The starting design was a nanobody (VHH) directed against a bacterial archease domain-containing protein.

Target sequence: MDKDNIDYKIIDHTADIGLEVYGKSKEELFLNAARGMFFLITDTQLIPARNKNRKYYTVNSNASNIEDLLVAWLSELLFIHATEFVIFDDYEIHSLTEQMIKSRAGAIKIKGSPYQVVREIKAITYHNLRIFQDRTGRWQANIVFDI

Starting design: QVQLVESGGGPVEAGGSLRLSCAASGRTFSIRLMAWFRQAPGKEREFLSVLNVSSGYASIADSVKGRFTMSRDPAKITVYLQMNGLKPEDTAVYYCAAIRSFAGFRVFYSSGYDDWGQGTQVTVSS

This is the structural model for those sequences.
Amino acid sequence: MDKDNIDYKIIDHTADIGLEVYGKSKEELFLNAARGMFFLITDTQLIPARNKNRKYYTVNSNASNIEDLLVAWLSELLFIHATEFVIFDDYEIHSLTEQMIKSRAGAIKIKGSPYQVVREIKAITYHNLRIFQDRTGRWQANIVFDI
Amino acid sequence: QVQLVESGGGPVEAGGSLRLSCAASGRTFSIRLMAWFRQAPGKEREFLSVLNVSSGYASIADSVKGRFTMSRDPAKITVYLQMNGLKPEDTAVYYCAAIRSFAGFRVFYSSGYDDWGQGTQVTVSS
């Protein structure tokens, strides 16, 4: 797959794995971070397909700043994934501020789906986490996961 | 330093109900997840449920789904285990546990938890 998709890149660390994530807005950056995290989990580019049997979860988070908020939001998705044995592939951000996200995320059960867990992510870390806008106006974050 | 104190255990007849609580004290701002485990005599600790303390979302083990539910007091770092339809095989020491970081699938295993209570005995008579 030689697609020049700039939504995220895998960054390989010694005991960890990372993503470089991009977005035209903070909302798009958050969406692409979630998509990248589940790509790391499944080694599959997850695109919402019509007629999938999805369960939707309310995924709201609060934090003191936007970096902590991203960690909190991704951590809730990861928690539901790990405890309900689901893969998220559909996201709706209803509200996003520097301290709060209200969202709805759709997932399907791993059992009986084409998806497999090929990598366990244990946590999202704060290691060098910064969300910033580059000179072209593009939002970017580097996210390191504990595996 | 986090201390976890379970309460609400005791004897109960089969078919009965109990509500366990676990109160956290100390440096509780660092707690991310809280869980219930149990250990029957001669057996390993068994995962029962886990809850994200910030969201209140809880997941319950299949073995007790429909009979047990987990909840929290959002004003305190206190979680509850409501146990209904109790059976003699539910007899065990019930433990509360806490994690300061998310641990993926390790949430199902005792080795994934940083802090533990001393446990409360539940005894279900036939």

Residues are numbered sequentially along each chain, not by an antibody scheme. Every structure and binding outcome here came from a model, and none was measured.

The binder sat on a target helix, with its Leu33, Val50, Asn52, Tyr57 and Phe102 gathered around target Phe79. In CDR2, Asn52 and Ser55 hydrogen-bonded to target Glu76. CDR3 laid Phe105 and Phe108 against target Ala82 and Phe85, and its backbone met target Glu120 and Lys122. Each step was compared with the parent, the best design up to that point.

Step 1 was Gly104Ala, and predicted binding was reduced. This CDR3 position kept its backbone hydrogen bond with target Lys122, but neighbouring Phe105 lost its contact with target Phe85 and its backbone bond to target Glu120. Alanine permits fewer backbone conformations than glycine and may have shifted the loop. The starting design remained the parent.

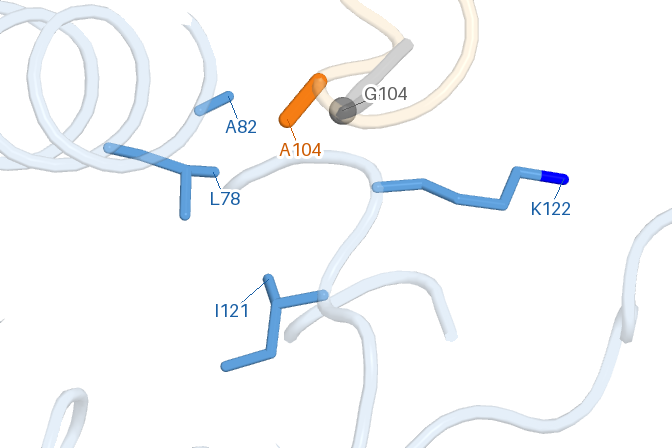
Gly104Ala near target Leu78, Ala82, Ile121 and Lys122, with the old binder laid onto the new pose (old side chain gray, new orange, target residues blue). Dashes in these pictures mark polar contacts in a single prediction; the text goes by what most predictions agree on, which may be fewer bonds.

Step 2, Tyr57Arg + Gly104Ala + Phe105Pro, greatly improved predicted binding. In CDR2, Tyr57 had hydrogen-bonded to target Glu84. Arg57 stayed against target Phe79 and Ile80, but formed a salt bridge with target Glu76 and a hydrogen bond to the target's Thr58 backbone. Arginine plausibly suited this spot by offering both a greasy stem and a positive tip.

In CDR3, Pro105 gave up the phenylalanine's packing and only grazed target Glu120. Ala104 settled against target Ala82, and the backbone bond with target Lys122 passed to binder Phe102. Since Gly104Ala alone had been unfavourable, the gain presumably required one or both of its partners. All three were carried forward.

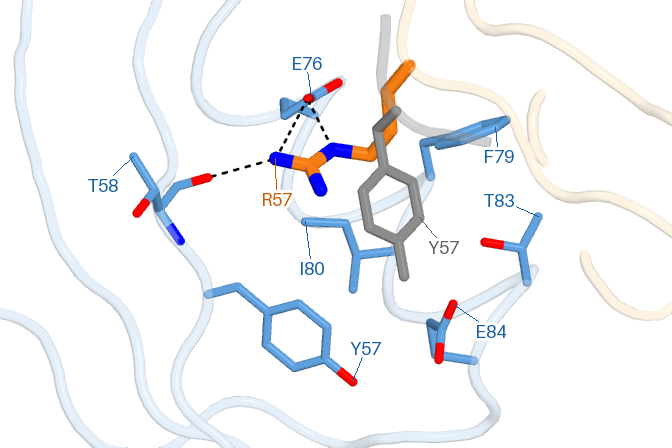
Tyr57Arg with target Thr58, Glu76, Phe79, Ile80 and Glu84.

In step 3, Leu51Asn + Ser101Lys, predicted binding was reduced. Binder position 51 only brushed target Phe79 before and after. Ser101 had lightly touched target Lys122, whereas Lys101 made a salt bridge with target Asp146, and binder Phe102 lost contact with target Ser75. The new ion pair may not have repaid that lost packing, or the polar Asn51 may have unsettled CDR2. The parent was kept.

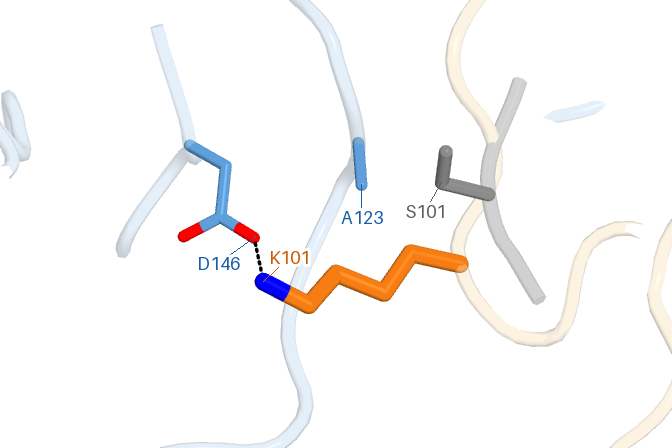
Ser101Lys near target Ala123 and Asp146, with the old binder laid onto the new pose.

Step 4 tried Val107Arg, which sharply reduced predicted binding. The model could no longer place the binder with confidence. Val107, in CDR3, had made only glancing contact with target Thr83, so lost contacts hardly explained the result. Perhaps the loop could not accommodate a long, charged side chain there. The mutation was dropped.

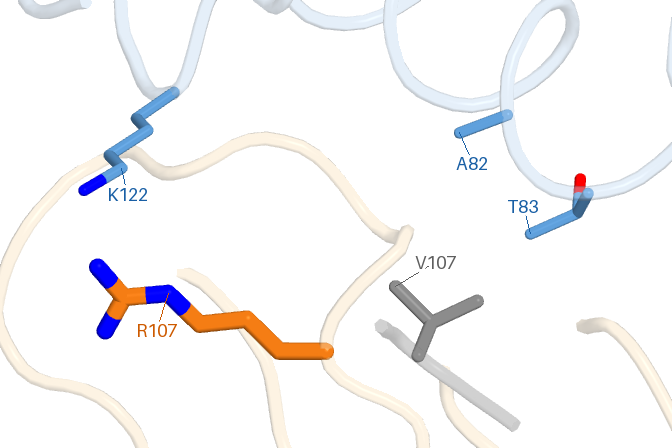
Val107Arg with target Ala82, Thr83 and Lys122.

Step 5 combined Ser55Lys + Ala103Pro + Phe108Gln. Predicted binding was greatly reduced, and no reliable pose emerged. In the parent, Ser55 had hydrogen-bonded to target Glu76, Ala103 had rested on target Lys122, and Phe108 had covered target Thr83 and Phe85. Proline could have distorted CDR3 beside its backbone bond, and glutamine removed an aromatic ring, but the effects could not be separated. None was retained.

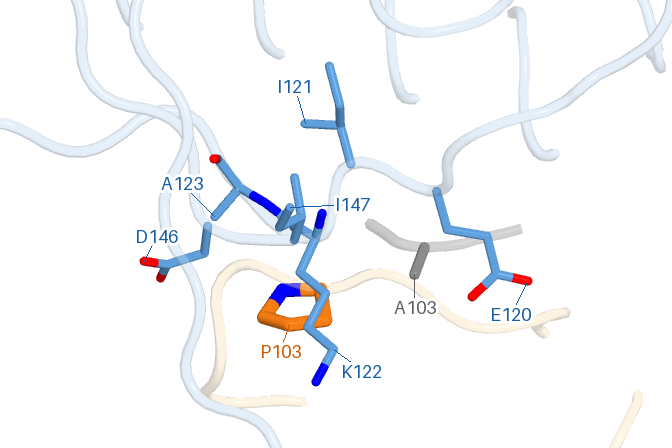
Ala103Pro near target Glu120, Lys122 and Ala123, with the variant laid onto the parent's pose.

With Val50Ser + Phe108Asp in step 6, predicted binding was heavily reduced and the placement became uncertain. Binder Val50 had leaned on target Phe79, and Phe108 on target Thr83 and Phe85. Serine and aspartate are costly to strip of water, so either could have been a poor partner for this largely nonpolar surface. The parent stood.

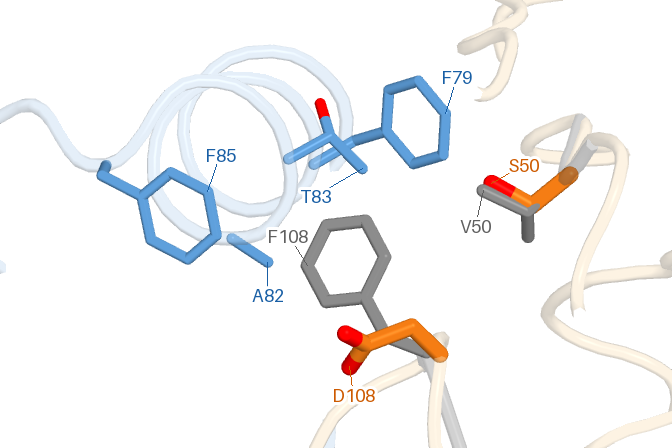
Val50Ser + Phe108Asp near target Phe79, Thr83 and Phe85, with the variant laid onto the parent's pose.

Step 7, Val50Phe + Phe102Leu + Ala103Arg, left predicted binding much reduced, without a dependable pose. The binder's Phe102 had nestled among target Ser75, Leu78 and Phe79, and leucine may have filled that space less well. A ring at binder position 50 might also have crowded target Phe79, while Arg103 put a positive charge where alanine had touched target Lys122. The set was discarded.

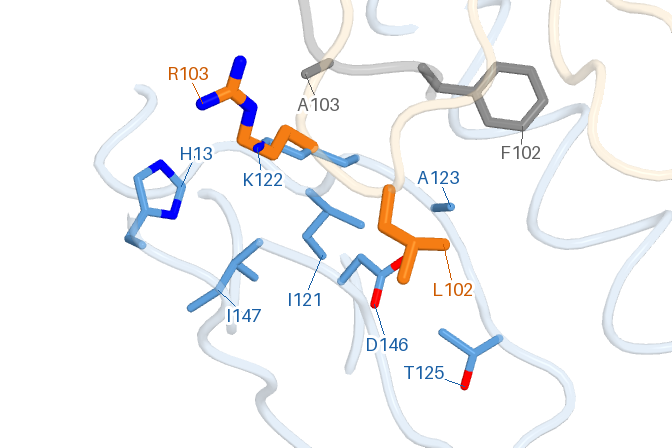
Phe102Leu + Ala103Arg near target Lys122, Ala123 and Asp146, with the variant laid onto the parent's pose.

Step 8 introduced Leu51Phe + Phe102Gln + Pro105Lys, and predicted binding was strongly reduced. No convincing complex was found. Binder Leu51 and Pro105 had been marginal contacts with target Phe79 and Glu120, respectively, making the polar replacement of the well-packed Phe102 a natural suspect. Losing the proline's rigidity could also have mattered. The parent was unchanged.

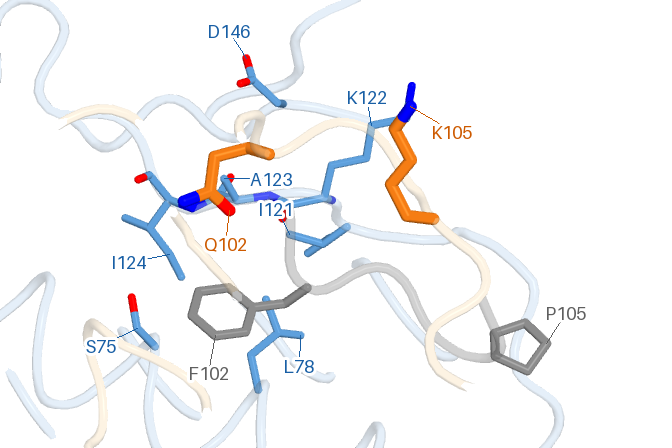
Phe102Gln + Pro105Lys near target Ser75, Leu78 and Lys122, with the variant laid onto the parent's pose.

For step 9, Ser55Asp, predicted binding was greatly reduced, and the pose was unresolved. Binder Ser55 had hydrogen-bonded to target Glu76. Aspartate normally cannot donate that bond through its side chain and would probably repel the glutamate. Lysine had also failed here, though alongside other mutations, which was consistent with a preference for a small, neutral donor. Serine stayed.

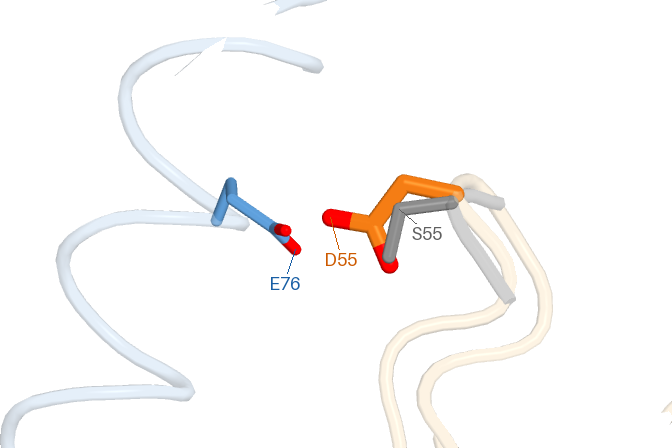
Ser55Asp beside target Glu76, with the variant laid onto the parent's pose.

Step 10 paired Val107Arg + Phe108Tyr and severely reduced predicted binding, leaving no trustworthy placement. Tyrosine preserved the kind of ring that had lain against target Thr83 and Phe85. However, Val107Arg had caused a similar collapse alone, so little could be learned about the added hydroxyl. Neither mutation was kept.

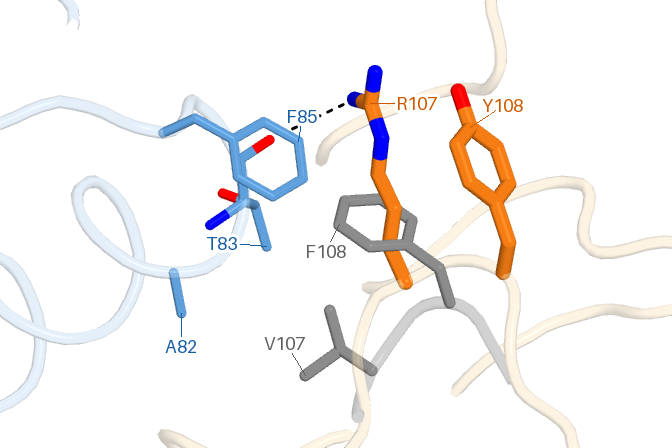
Val107Arg + Phe108Tyr with target Ala82, Thr83 and Phe85.

In step 11, Asn52Lys + Arg57Tyr, predicted binding was again much reduced, and the model settled on no clear pose. Both original CDR2 residues had engaged target Glu76 and Phe79. Restoring tyrosine removed the salt bridge, and Lys52 evidently did not compensate, perhaps because it was too long for the asparagine's place. The parent stood.

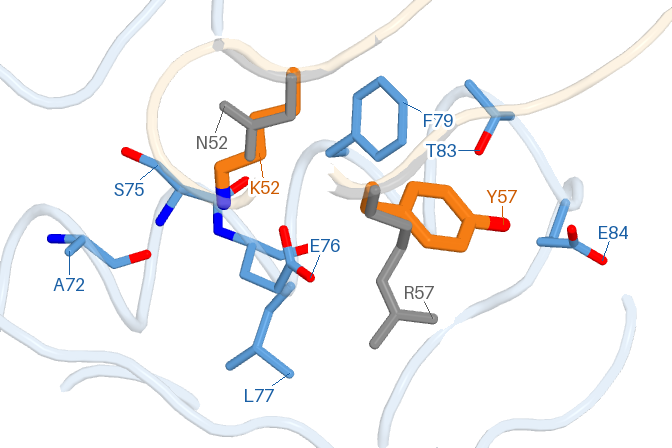
Asn52Lys + Arg57Tyr near target Glu76, Phe79 and Glu84, with the variant laid onto the parent's pose.

Step 12 was Arg32Ser + Leu33Ile + Phe108Ser, which reduced predicted binding. In CDR1, Ser32 lost the arginine's hydrogen bond to the target's Ile124 backbone, while Ile33 still met target Phe79. Ser108 no longer reached target Thr83 or Phe85, and binder Phe102 lost its backbone bond with target Lys122. New contacts, including binder Ala104 against target Leu78, apparently did not make up the difference. These mutations were dropped.

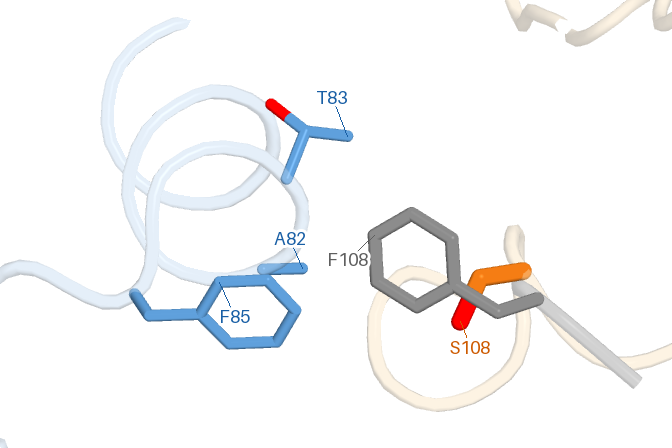
Phe108Ser with target Ala82, Thr83 and Phe85.

Step 13, Arg106Tyr, left predicted binding essentially unchanged. Arg106, in CDR3, had formed a salt bridge with target Glu120 but also lay near the positive target Lys122. Tyrosine made no lasting contact, so an attraction and a repulsion may have been removed together. The parent was retained.

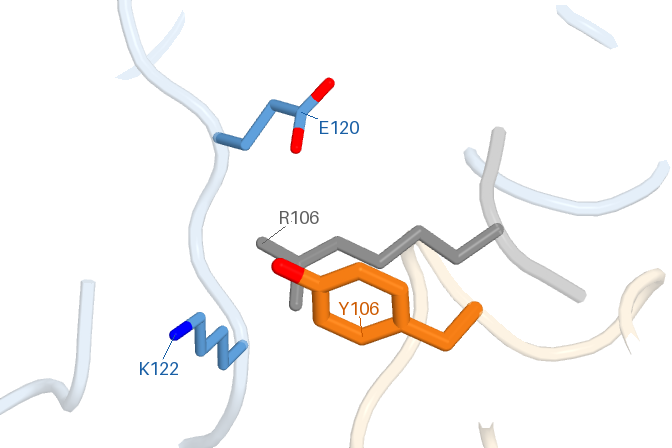
Arg106Tyr with target Glu120 and Lys122.

With Arg106Ser in step 14, predicted binding was improved. Serine likewise gave up both charge interactions and made no persistent contact, so the contacts did not explain its advantage over tyrosine. A small polar residue may simply have suited the loop better than either large one. This design became the parent.

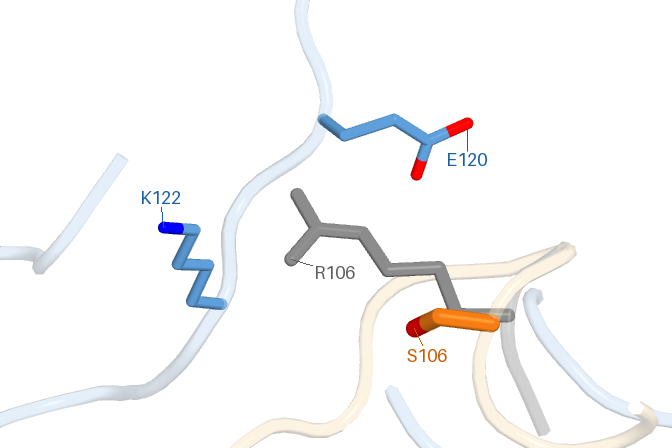
Arg106Ser with target Glu120 and Lys122.

Step 15 tried Arg32Leu + Ile99Arg, and predicted binding was improved. Binder position 32 exchanged its hydrogen bond to the target's Ile124 backbone for nonpolar contact with target Ala123, which leucine may have supplied where serine had not. Position 99, in CDR3, had no consistent target contact with either residue, but an indirect contribution could not be excluded. Both mutations were kept.

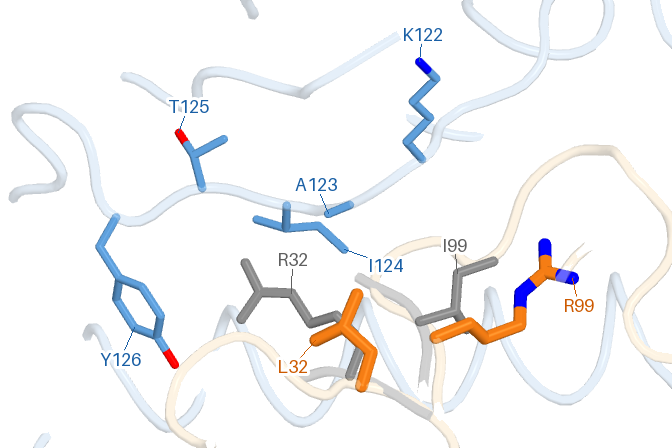
Arg32Leu + Ile99Arg with target Lys122, Ala123, Ile124 and Tyr126.

That design was the best overall, carrying Arg32Leu + Tyr57Arg + Ile99Arg + Gly104Ala + Phe105Pro + Arg106Ser. Its interface was modelled with confidence, and its predicted binding was greatly improved over the start.

Final design: QVQLVESGGGPVEAGGSLRLSCAASGRTFSILLMAWFRQAPGKEREFLSVLNVSSGRASIADSVKGRFTMSRDPAKITVYLQMNGLKPEDTAVYYCAARRSFAAPSVFYSSGYDDWGQGTQVTVSS

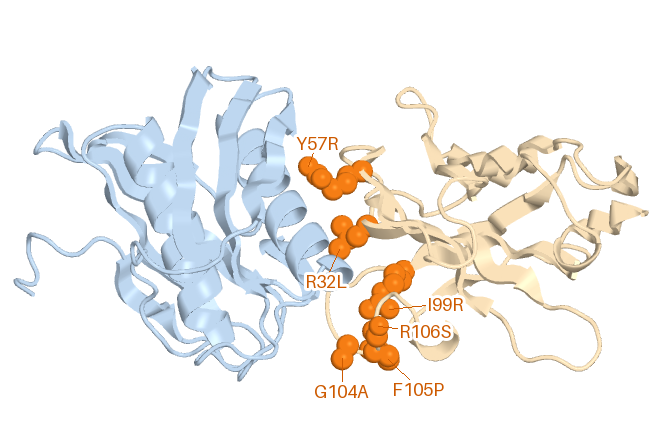
The whole final complex, with the target pale blue, the binder pale orange and side chains that differ from the start as orange spheres.

Against this target, the predictions favoured a nonpolar collar around target Phe79, built from binder Leu33, Val50 and Phe102. It was flanked by Phe108 on target Thr83 and Phe85, and by Leu32 on target Ala123. Target Glu76 was best served by neutral hydrogen-bond donors at binder positions 52 and 55 and an arginine at 57. Along target Glu120 and Lys122, the favoured CDR3 made backbone bonds through Phe102 and Ala104 and carried compact residues at 101 and 103 to 107. Many of these preferences rested on mutations made together.

The clearest things to avoid, each tested alone, were aspartate at binder position 55, arginine at 107, and alanine at 104 in the otherwise unchanged starting design. Every combination that replaced binder Phe102 or Phe108 also fared worse. Salt bridges were not enough in themselves: the predictions favoured the design that paired Arg57 with target Glu76 amid nonpolar packing, but not those that reached for target Asp146 from position 101 or kept the bridge to target Glu120 in place of Ser106.